User: A proline, the first of an adjacent pair, sits where a loop runs into a strand on my target, an ABM domain-containing protein from Solirubrobacterales. Beside it lies a helix, completing the site for a nanobody.

The target sequence is: MYAVVRSYSGQGASEVFDLIEQKAKDVESLLSGVPGFVSYTAVRRDDGGVTVTVCKDKAGTDESTRRAAEFVKENASAPGNPPAITEGDAVVQFSS

The starting nanobody is: DVQLVESGGGLVQAGGSLRVSCAASGRTDSIIFTGWFRQAPGKEREFVAAILVEYGITYYADSVKGRFTISRDSAKNTVYLQMNSLKPEDTAVYYCAAMARSPLGGGNAYTSKWYWGQGTQVTVSS

The predicted pose of the binder on its target:
């Protein structure tokens, strides 16, 4: 499995997380449709936050980055900084 | 590992247009986003525009939306910022920026790192 961490900070980051919370069902539909989608978590901070997406492979997480960028472009009133990217093999993953 | 060279800055009258360019070299295959930031005298550097390279998705600061257009020539590894309807408040040093993957050591792990050009001056006179 492969994971991508998208970190949003600075200009526009707070609005990104406002949108994720307000449109959570749309975000779920958007990302669960990615081939090989496994999981998504959005962690909010005071000024922005972090999202973690896990897919079966890198092609899936790359597609999730594209869909996330399009979601922000289509919904944000004032688009801001692009996210910082950290990615790699998901060497341990489990949930209850 | 990524070098960025800006060109095309200059002096222009309010209401005018200017196009700045940025040529990338080095690890250009690792670039995720490329774009522009600017810094006016006495102010902090602020985001202007960016492209998600693989998919062509564009981002704009609210202050430039509708007036500036970012584009990229993938064959030349060059990003352009077309600046129209320029205002005196657009006066700044414009920095080309690229976010590129950087290895985190072994395996398939990567993080992103911003690389910066030296900047090109844009001056809009009233």
């Amino acid at each position: 499995m492969y994971a991508v961490v998208r970190s949003y900070s600075g200009q526009g980051a707070s609005e990104v997380f406002d949108l994720i919370e307000q449109k959570a069902k749309d975000v779920e539909s958007l990302l669960s449709g990615v081939p090989g989608f496994v999981s998504y978590t959005a962690v909010r901070r005071d000024d922005g936050g972090v999202t973690v997406t896990v897919c079966k492979d890198k092609a899936g997480t790359d597609e999730s980055t594209r869909r996330a960028a399009e979601f922000v472009k289509e919904n944000a009133s004032a688009p801001g900084n692009p996210p910082a990217i950290t990615e790699g093999d998901a060497v341990v993953q489990f949930s209850s | 590992d990524v070098q960025l060279v800006e060109s095309g800055g200059g002096l222009v009258q309010a209401g005018g247009s200017l196009r700045v360019s940025c040529a990338a070299s080095g690890r250009t295959d690792s670039i995720i986003f490329t774009g522009w930031f600017r810094q006016a005298p006495g102010k902090e550097r602020e985001f202007v525009a960016a492209i998600l390279v693989e998919y062509g998705i564009t981002y704009y600061a609210d202050s430039v939306k509708g007036r500036f257009t970012i584009s990229r020539d993938s064959a030349k590894n060059t990003v352009y910022l077309q600046m129209n309807s320029l205002k005196p408040e657009d006066t700044a040093v414009y920095y080309c920026a690229a976010m590129a993957r950087s290895p985190l050591g072994g395996g398939n792990a990567y993080t992103s790192k911003w690389y910066w050009g030296q900047g090109t001056q844009v001056t809009v006179s009233s």

How should I read the results?

Expert: Every structure and every effect on binding comes from computer prediction, not measurement. Numbering runs sequentially along each chain, without an antibody scheme. That proline is the target's Pro82. Substitutions are always in the nanobody, and each variant is compared with the working design, the best so far.

User: In CDR3, Asn108 hydrogen-bonds to the backbone of target Tyr2 and rests against Asp89. What does N108Q do?

Expert: It is predicted to impair binding, and the variant finds no reliable placement. Glutamine keeps the amide but adds a carbon, perhaps overshooting the backbone partner.

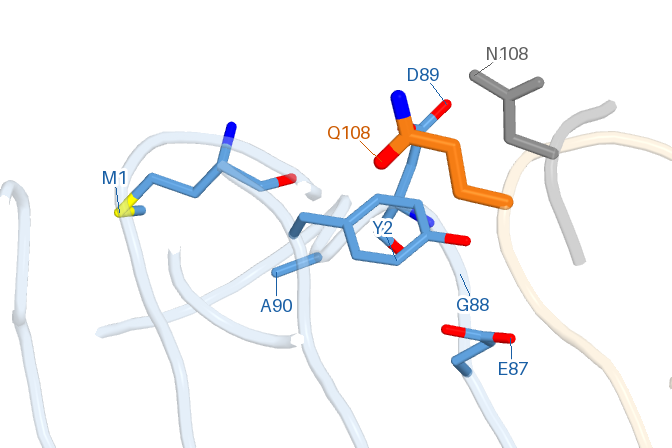
N108Q is laid onto the earlier pose near target Tyr2 and Asp89, with the old side chain gray, the new one orange and target residues blue. Each close-up shows one of several predicted models, with close polar atoms joined by dashes; the text goes by what most predictions agree on, which may be fewer bonds.

User: Phe33 in CDR1 lies against the target's Pro82 and Pro83. What about F33I?

Expert: This substitution is predicted to impair binding, leaving the pose uncertain. Aromatic rings stack well on proline, and isoleucine may not replace that fit in these surroundings.

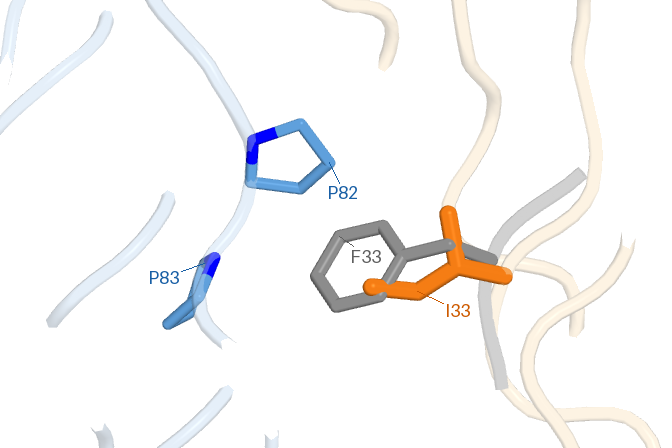
F33I is shown beside target Pro82 and Pro83.

User: Suppose R101Y, N108R and T111H come together in CDR3. Arg101 forms a salt bridge with target Glu87 near the like-charged Lys58, Asn108 bonds to Tyr2, and Thr111 hydrogen-bonds to Thr86.

Expert: Together they are predicted to impair binding, and no dependable pose emerges. Losing the salt bridge could outweigh any relief from Lys58, but the effects cannot be separated.

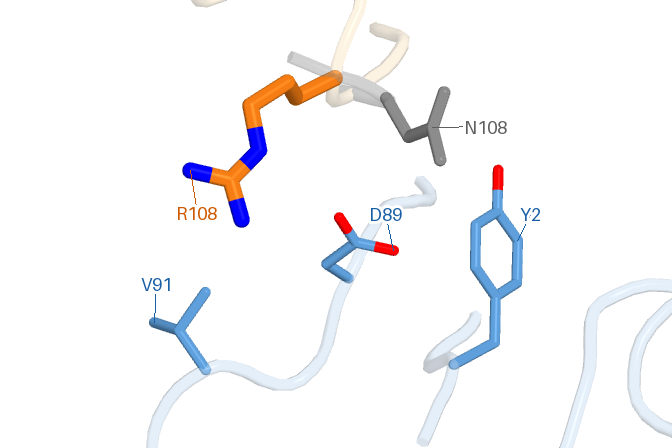
N108R appears with target Tyr2, Asp89 and Val91.

User: Ser112 in CDR3 pairs backbone to backbone with target Ile85, packs against it, and bonds to its backbone through the hydroxyl. How does S112T fare?

Expert: Although the hydroxyl survives, threonine is predicted to impair binding, with no trustworthy pose. Its extra methyl probably crowds the closely paired backbones.

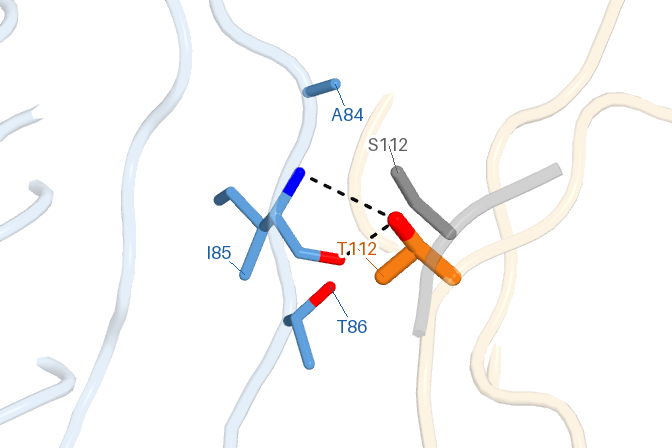
S112T is shown by target Ala84, Ile85 and Thr86.

User: Ile57 in CDR2 sits on the target helix at Arg66, Ala69 and Glu70. And I57W?

Expert: Tryptophan there is predicted to impair binding. The placement becomes uncertain, possibly because the large ring disturbs how CDR2 seats on the helix.

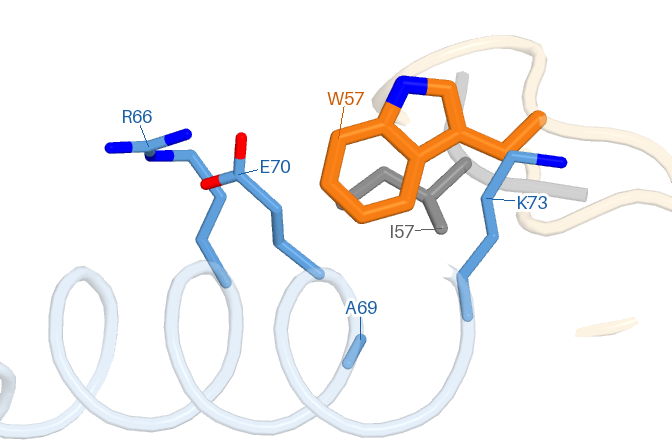
I57W is drawn with target Arg66, Ala69, Glu70 and Lys73.

User: Nearby, Tyr55 leans on target Arg66. What happens with Y55W?

Expert: It is predicted to improve binding greatly and becomes the working design. Trp55 covers both Arg66 and the target's Asp62. The nanobody's Tyr59 gains a hydrogen bond to the Ala69 backbone and contact with Lys73, while its Met99 leaves Ala84. The broader ring plausibly offers arginine a better stacking surface and settles CDR2 along the helix.

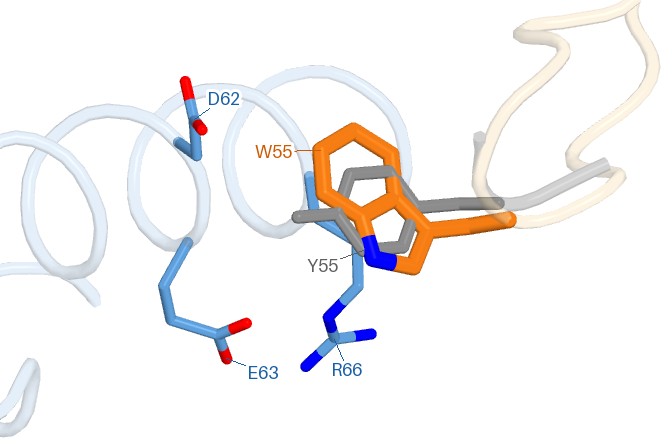
Y55W is shown near target Asp62, Glu63 and Arg66.

User: Consider I57R, Y110R and T111V. Ile57 now touches target Ala69, Glu70 and Lys73, Tyr110 in CDR3 packs and pairs backbones with Glu87, and Thr111 bonds to Thr86.

Expert: The set is predicted to impair binding severely, and no convincing complex forms. Arginines might suit the glutamates, but the target's Lys73 and Lys58 could repel them. No single substitution can be blamed.

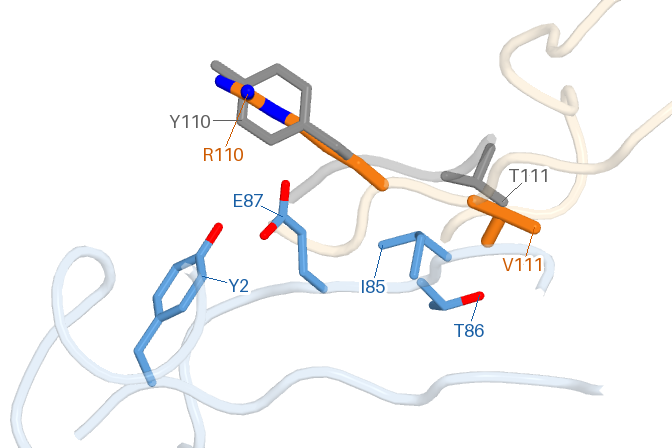
Y110R and T111V appear with target Tyr2, Ile85, Thr86 and Glu87.

User: What if F33I is paired with G107R? Phe33 still covers the target prolines, while Gly107 in CDR3 has no lasting contact.

Expert: This pair is predicted to impair binding sharply, without a settled pose. F33I is already unfavorable alone in the starting design, so arginine's share is unknown.

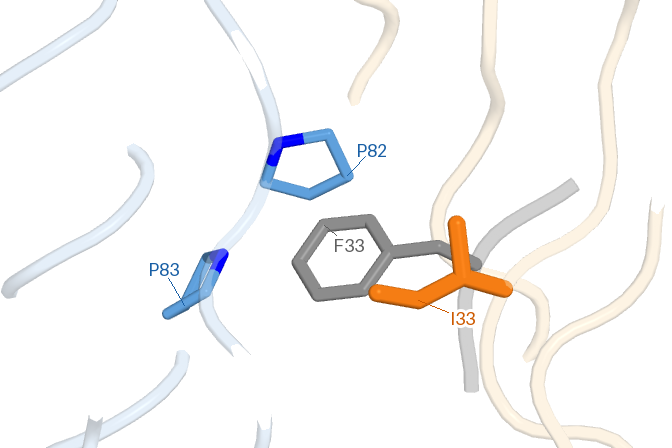
F33I is drawn against target Pro82 and Pro83.

User: How about W55Y with M99P? Trp55 covers target Asp62 and Arg66, and Met99 in CDR3 touches Pro83.

Expert: The variant is predicted to impair binding heavily and has no reliable pose. Reverting the tryptophan presumably gives back its gain, and proline may also distort the base of CDR3.

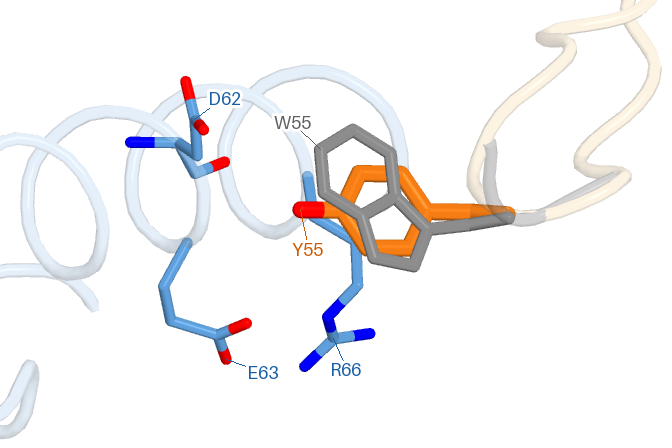
W55Y is laid onto the earlier pose near target Asp62 and Arg66.

User: Take I32V, A109V and S112V. Ile32 in CDR1 touches target Ile85, Ala109 in CDR3 grazes Glu87 and Gly88, and Ser112 bonds to the Ile85 backbone.

Expert: These valines are predicted to impair binding greatly, leaving the placement unresolved. S112V is a reasonable suspect, since it adds a branch and removes the hydroxyl, but the others may contribute.

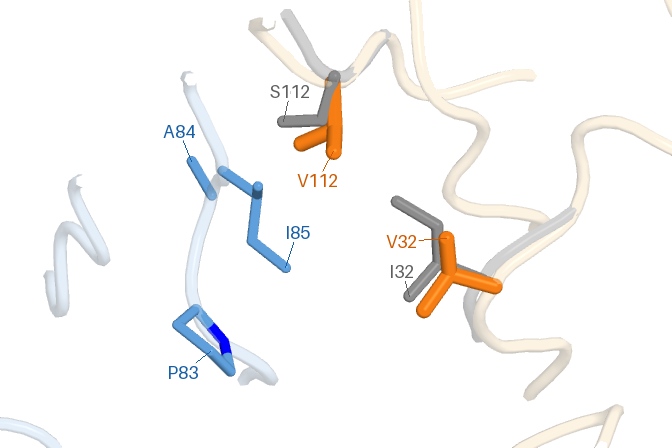
S112V and I32V are laid onto the earlier pose by target Pro83, Ala84 and Ile85.

User: With Ala109 only brushing target Glu87 and Gly88, what does A109G do alone?

Expert: It is predicted to impair binding. Glycine brushes the same residues, but the nanobody's Asn108 loses its hold on Tyr2 and bonds to Asp89 instead. Ile57 also leaves Lys73, while Met99 regains Ala84. Alanine may matter by keeping the loop in shape.

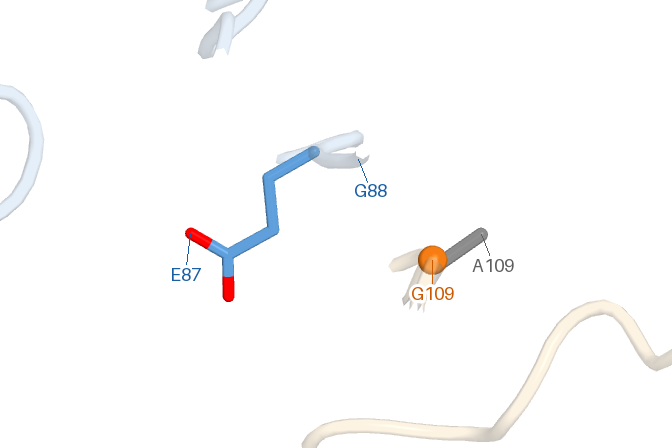
A109G is shown beside target Glu87 and Gly88.

User: Now F33L, L52P and T58V. Phe33 lies on the target prolines. In CDR2, Leu52 skims Thr65, Arg66 and Ala69, and Thr58 just reaches Lys73.

Expert: This combination is predicted to impair binding badly, with no credible pose. Proline could bend CDR2 out of shape, though the accompanying changes obscure the cause.

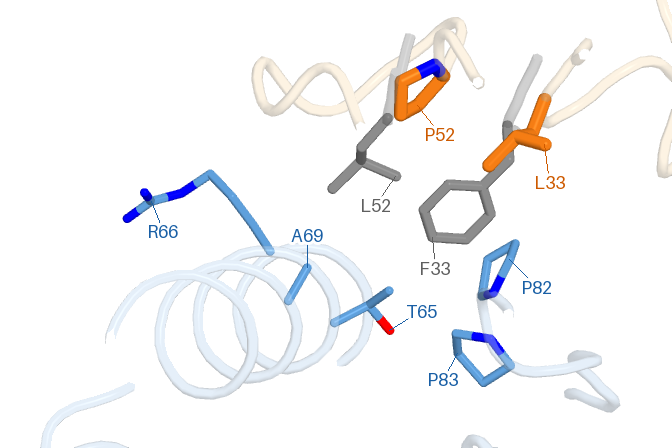
F33L and L52P appear with target Thr65, Arg66, Ala69, Pro82 and Pro83.

User: And F33M with I57A, where Phe33 meets the target prolines and Ile57 meets Ala69, Glu70 and Lys73?

Expert: They are predicted to impair binding strongly, and the pose is again uncertain. Alanine would leave less surface against the helix, but methionine's part cannot be separated out.

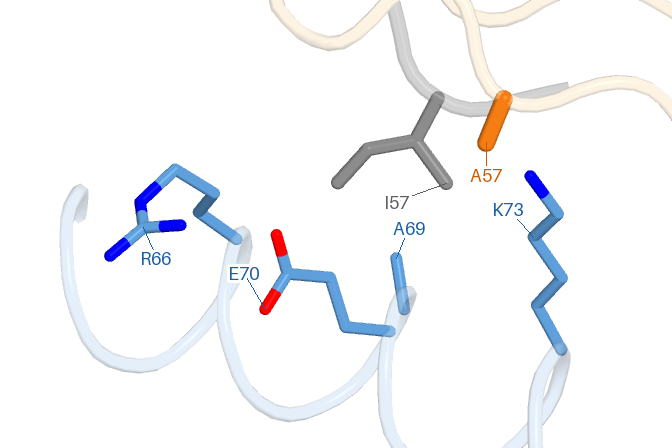
I57A is drawn with target Arg66, Ala69, Glu70 and Lys73.

User: What about L52Y with T111E? Leu52 only skims the target helix, and Thr111 hydrogen-bonds to Thr86.

Expert: The pair is predicted to improve binding, so both are carried forward. Tyr52 packs against Ala69, while Glu111 merely grazes Ile85 and Thr86. The nanobody's Trp55 trades Asp62 for Thr65, Thr58 gains a backbone hydrogen bond with Lys73, and Met99 reaches Ile85. Ile32 leaves Ile85, and Phe33 leaves Pro83. Tyrosine may fill space beside the helix, though neither substitution is tested alone. The bond to Thr86 appears dispensable here.

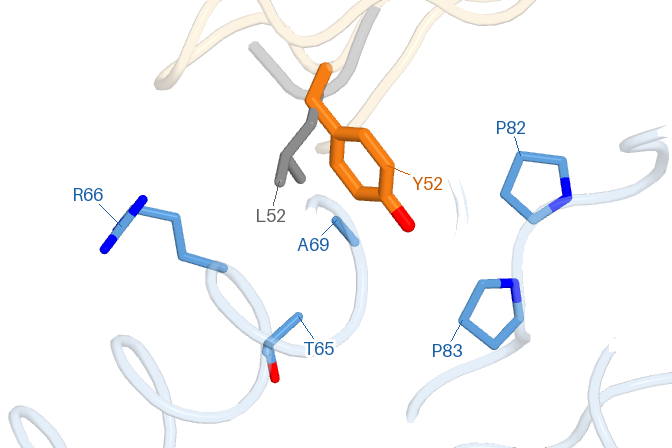
L52Y is shown among target Thr65, Arg66, Ala69, Pro82 and Pro83.

User: Thr34 in CDR1 makes no consistent contact with the target. What does T34M do?

Expert: It is predicted to improve binding and joins the working design. Met34 makes no consistent contact either, and the nanobody's Met99 loses Pro83 and Ile85. The contacts do not explain the gain; better packing inside the nanobody is one possibility.

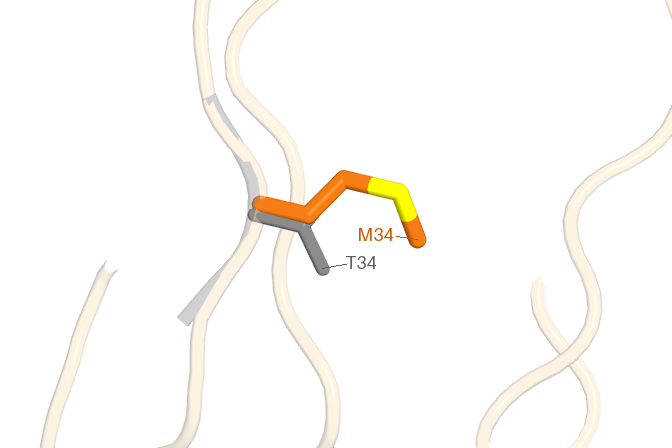
T34M is shown with no target residue close enough to draw.

User: Ser112 still bonds to the backbone of target Ile85. How does S112M compare?

Expert: Methionine is predicted to impair binding drastically, and no reliable pose remains. Taken with threonine and valine, this suggests a tight space that suits a small hydroxyl side chain.

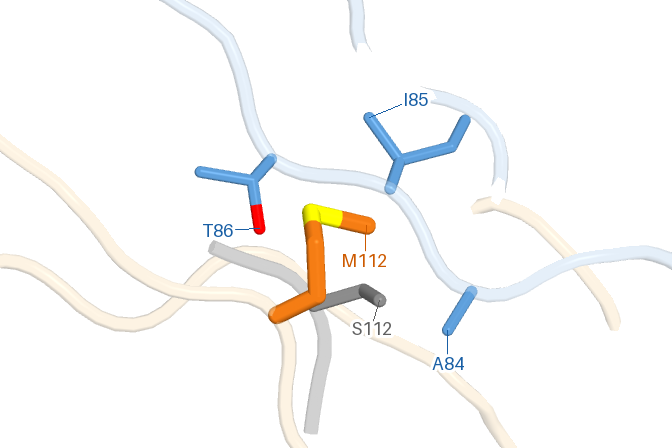
S112M is laid onto the earlier pose by target Ala84, Ile85 and Thr86.

User: Consider I57T and A109P, with Ile57 on target Ala69, Glu70 and Lys73, and Ala109 grazing Glu87 and Gly88.

Expert: Jointly they are predicted to impair binding severely, with the placement in doubt. Threonine offers less nonpolar surface, and proline may constrain CDR3 just before it pairs with the strand. Either could be responsible.

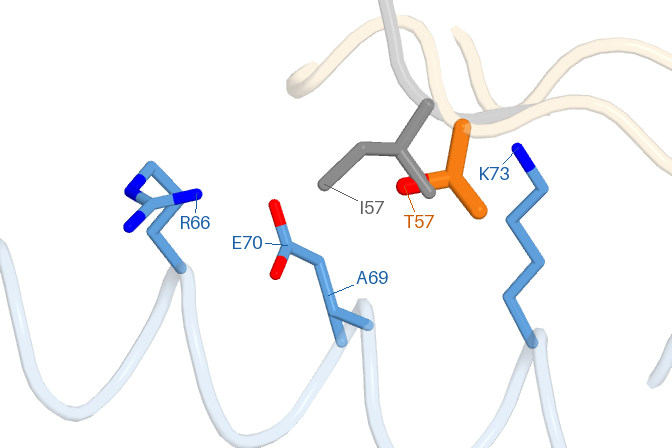
I57T appears beside target Arg66, Ala69, Glu70 and Lys73.

User: What of F33T, M99L and W114Y? At this stage Phe33 touches target Pro82, Met99 touches Ala84, and Trp114 in CDR3 touches Asn81.

Expert: The trio is predicted to improve binding, and all three are kept. Thr33 stays against Pro82, Leu99 grazes Pro83, and Tyr114 lightly meets Asn81 and Pro82. These sparse contacts do not explain the gain or single out a substitution. A ring at position 33 is evidently optional here, perhaps because the nanobody's Tyr52 now lies near the prolines.

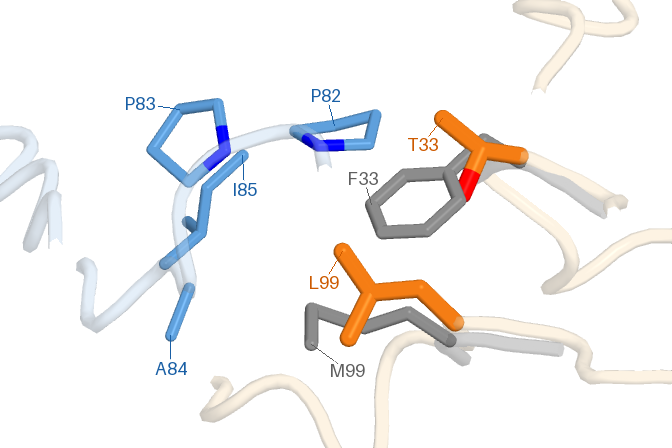
F33T and M99L are shown with target Pro82, Pro83, Ala84 and Ile85.

User: Suppose W55Q accompanies I57W. Trp55 lies on target Thr65 and Arg66, and Ile57 on Ala69, Glu70 and Lys73.

Expert: That is predicted to impair binding greatly. Gln55 hardly reaches Arg66, and although Trp57 keeps isoleucine's partners, the pose moves. The nanobody's Thr33 loses Pro82, and its framework Phe47 loses Gly80 and a backbone hydrogen bond with Gln11. Lost stacking and added bulk may both contribute.

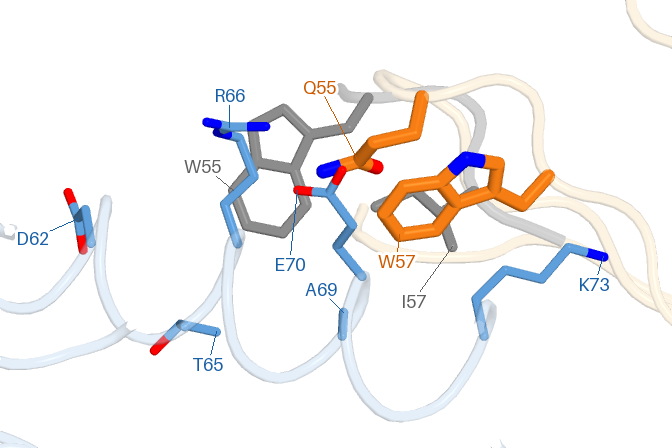
I57W and W55Q appear with target Thr65, Arg66, Ala69, Glu70 and Lys73.

User: Which design comes out best overall?

Expert: The one carrying F33T, T34M, L52Y, Y55W, M99L, T111E and W114Y. It is predicted to bind far better than the start, with a confidently modelled interface.

Its sequence is: DVQLVESGGGLVQAGGSLRVSCAASGRTDSIITMGWFRQAPGKEREFVAAIYVEWGITYYADSVKGRFTISRDSAKNTVYLQMNSLKPEDTAVYYCAALARSPLGGGNAYESKYYWGQGTQVTVSS

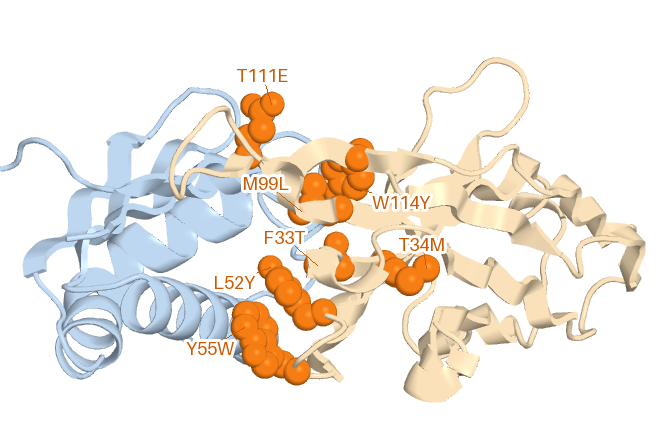
The final complex shows the target in pale blue, the nanobody in pale orange and side chains that differ from the start as orange spheres.

User: So what does this target want from a binder?

Expert: Along the target helix, the predictions favor broad aromatic surfaces from CDR2. The clearest case is tryptophan at 55, over Thr65 and Arg66. Tyr52 spans Ala69 and Pro82, while Tyr59 bonds to the Ala69 backbone and packs against Val72, Lys73, Pro79 and Pro82. Position 57 appears to suit a medium-sized nonpolar side chain, since every variant replacing its isoleucine fares worse.

Along the target strand, they favor preserving CDR3's backbone pairing, Tyr110 with Glu87 and Ser112 with Ile85. Serine at 112, asparagine at 108 and alanine at 109 each outdo the replacements tried alone. The nanobody's Arg101 forms salt bridges with the target's Asp62 and Glu87, despite nearby Lys58.

Around the target's proline loop, Thr33 and Ala50 meet Pro82, and framework Phe37 and Phe47 cover Asn81. Threonine at 33 and methionine at 34 are favored in this setting, for reasons the contacts leave open.

The predictions argue against enlarging 112, lengthening 108, putting glycine at 109, shrinking 55 or placing tryptophan at 57. New prolines in the binding loops also look risky, though they appear only alongside other substitutions.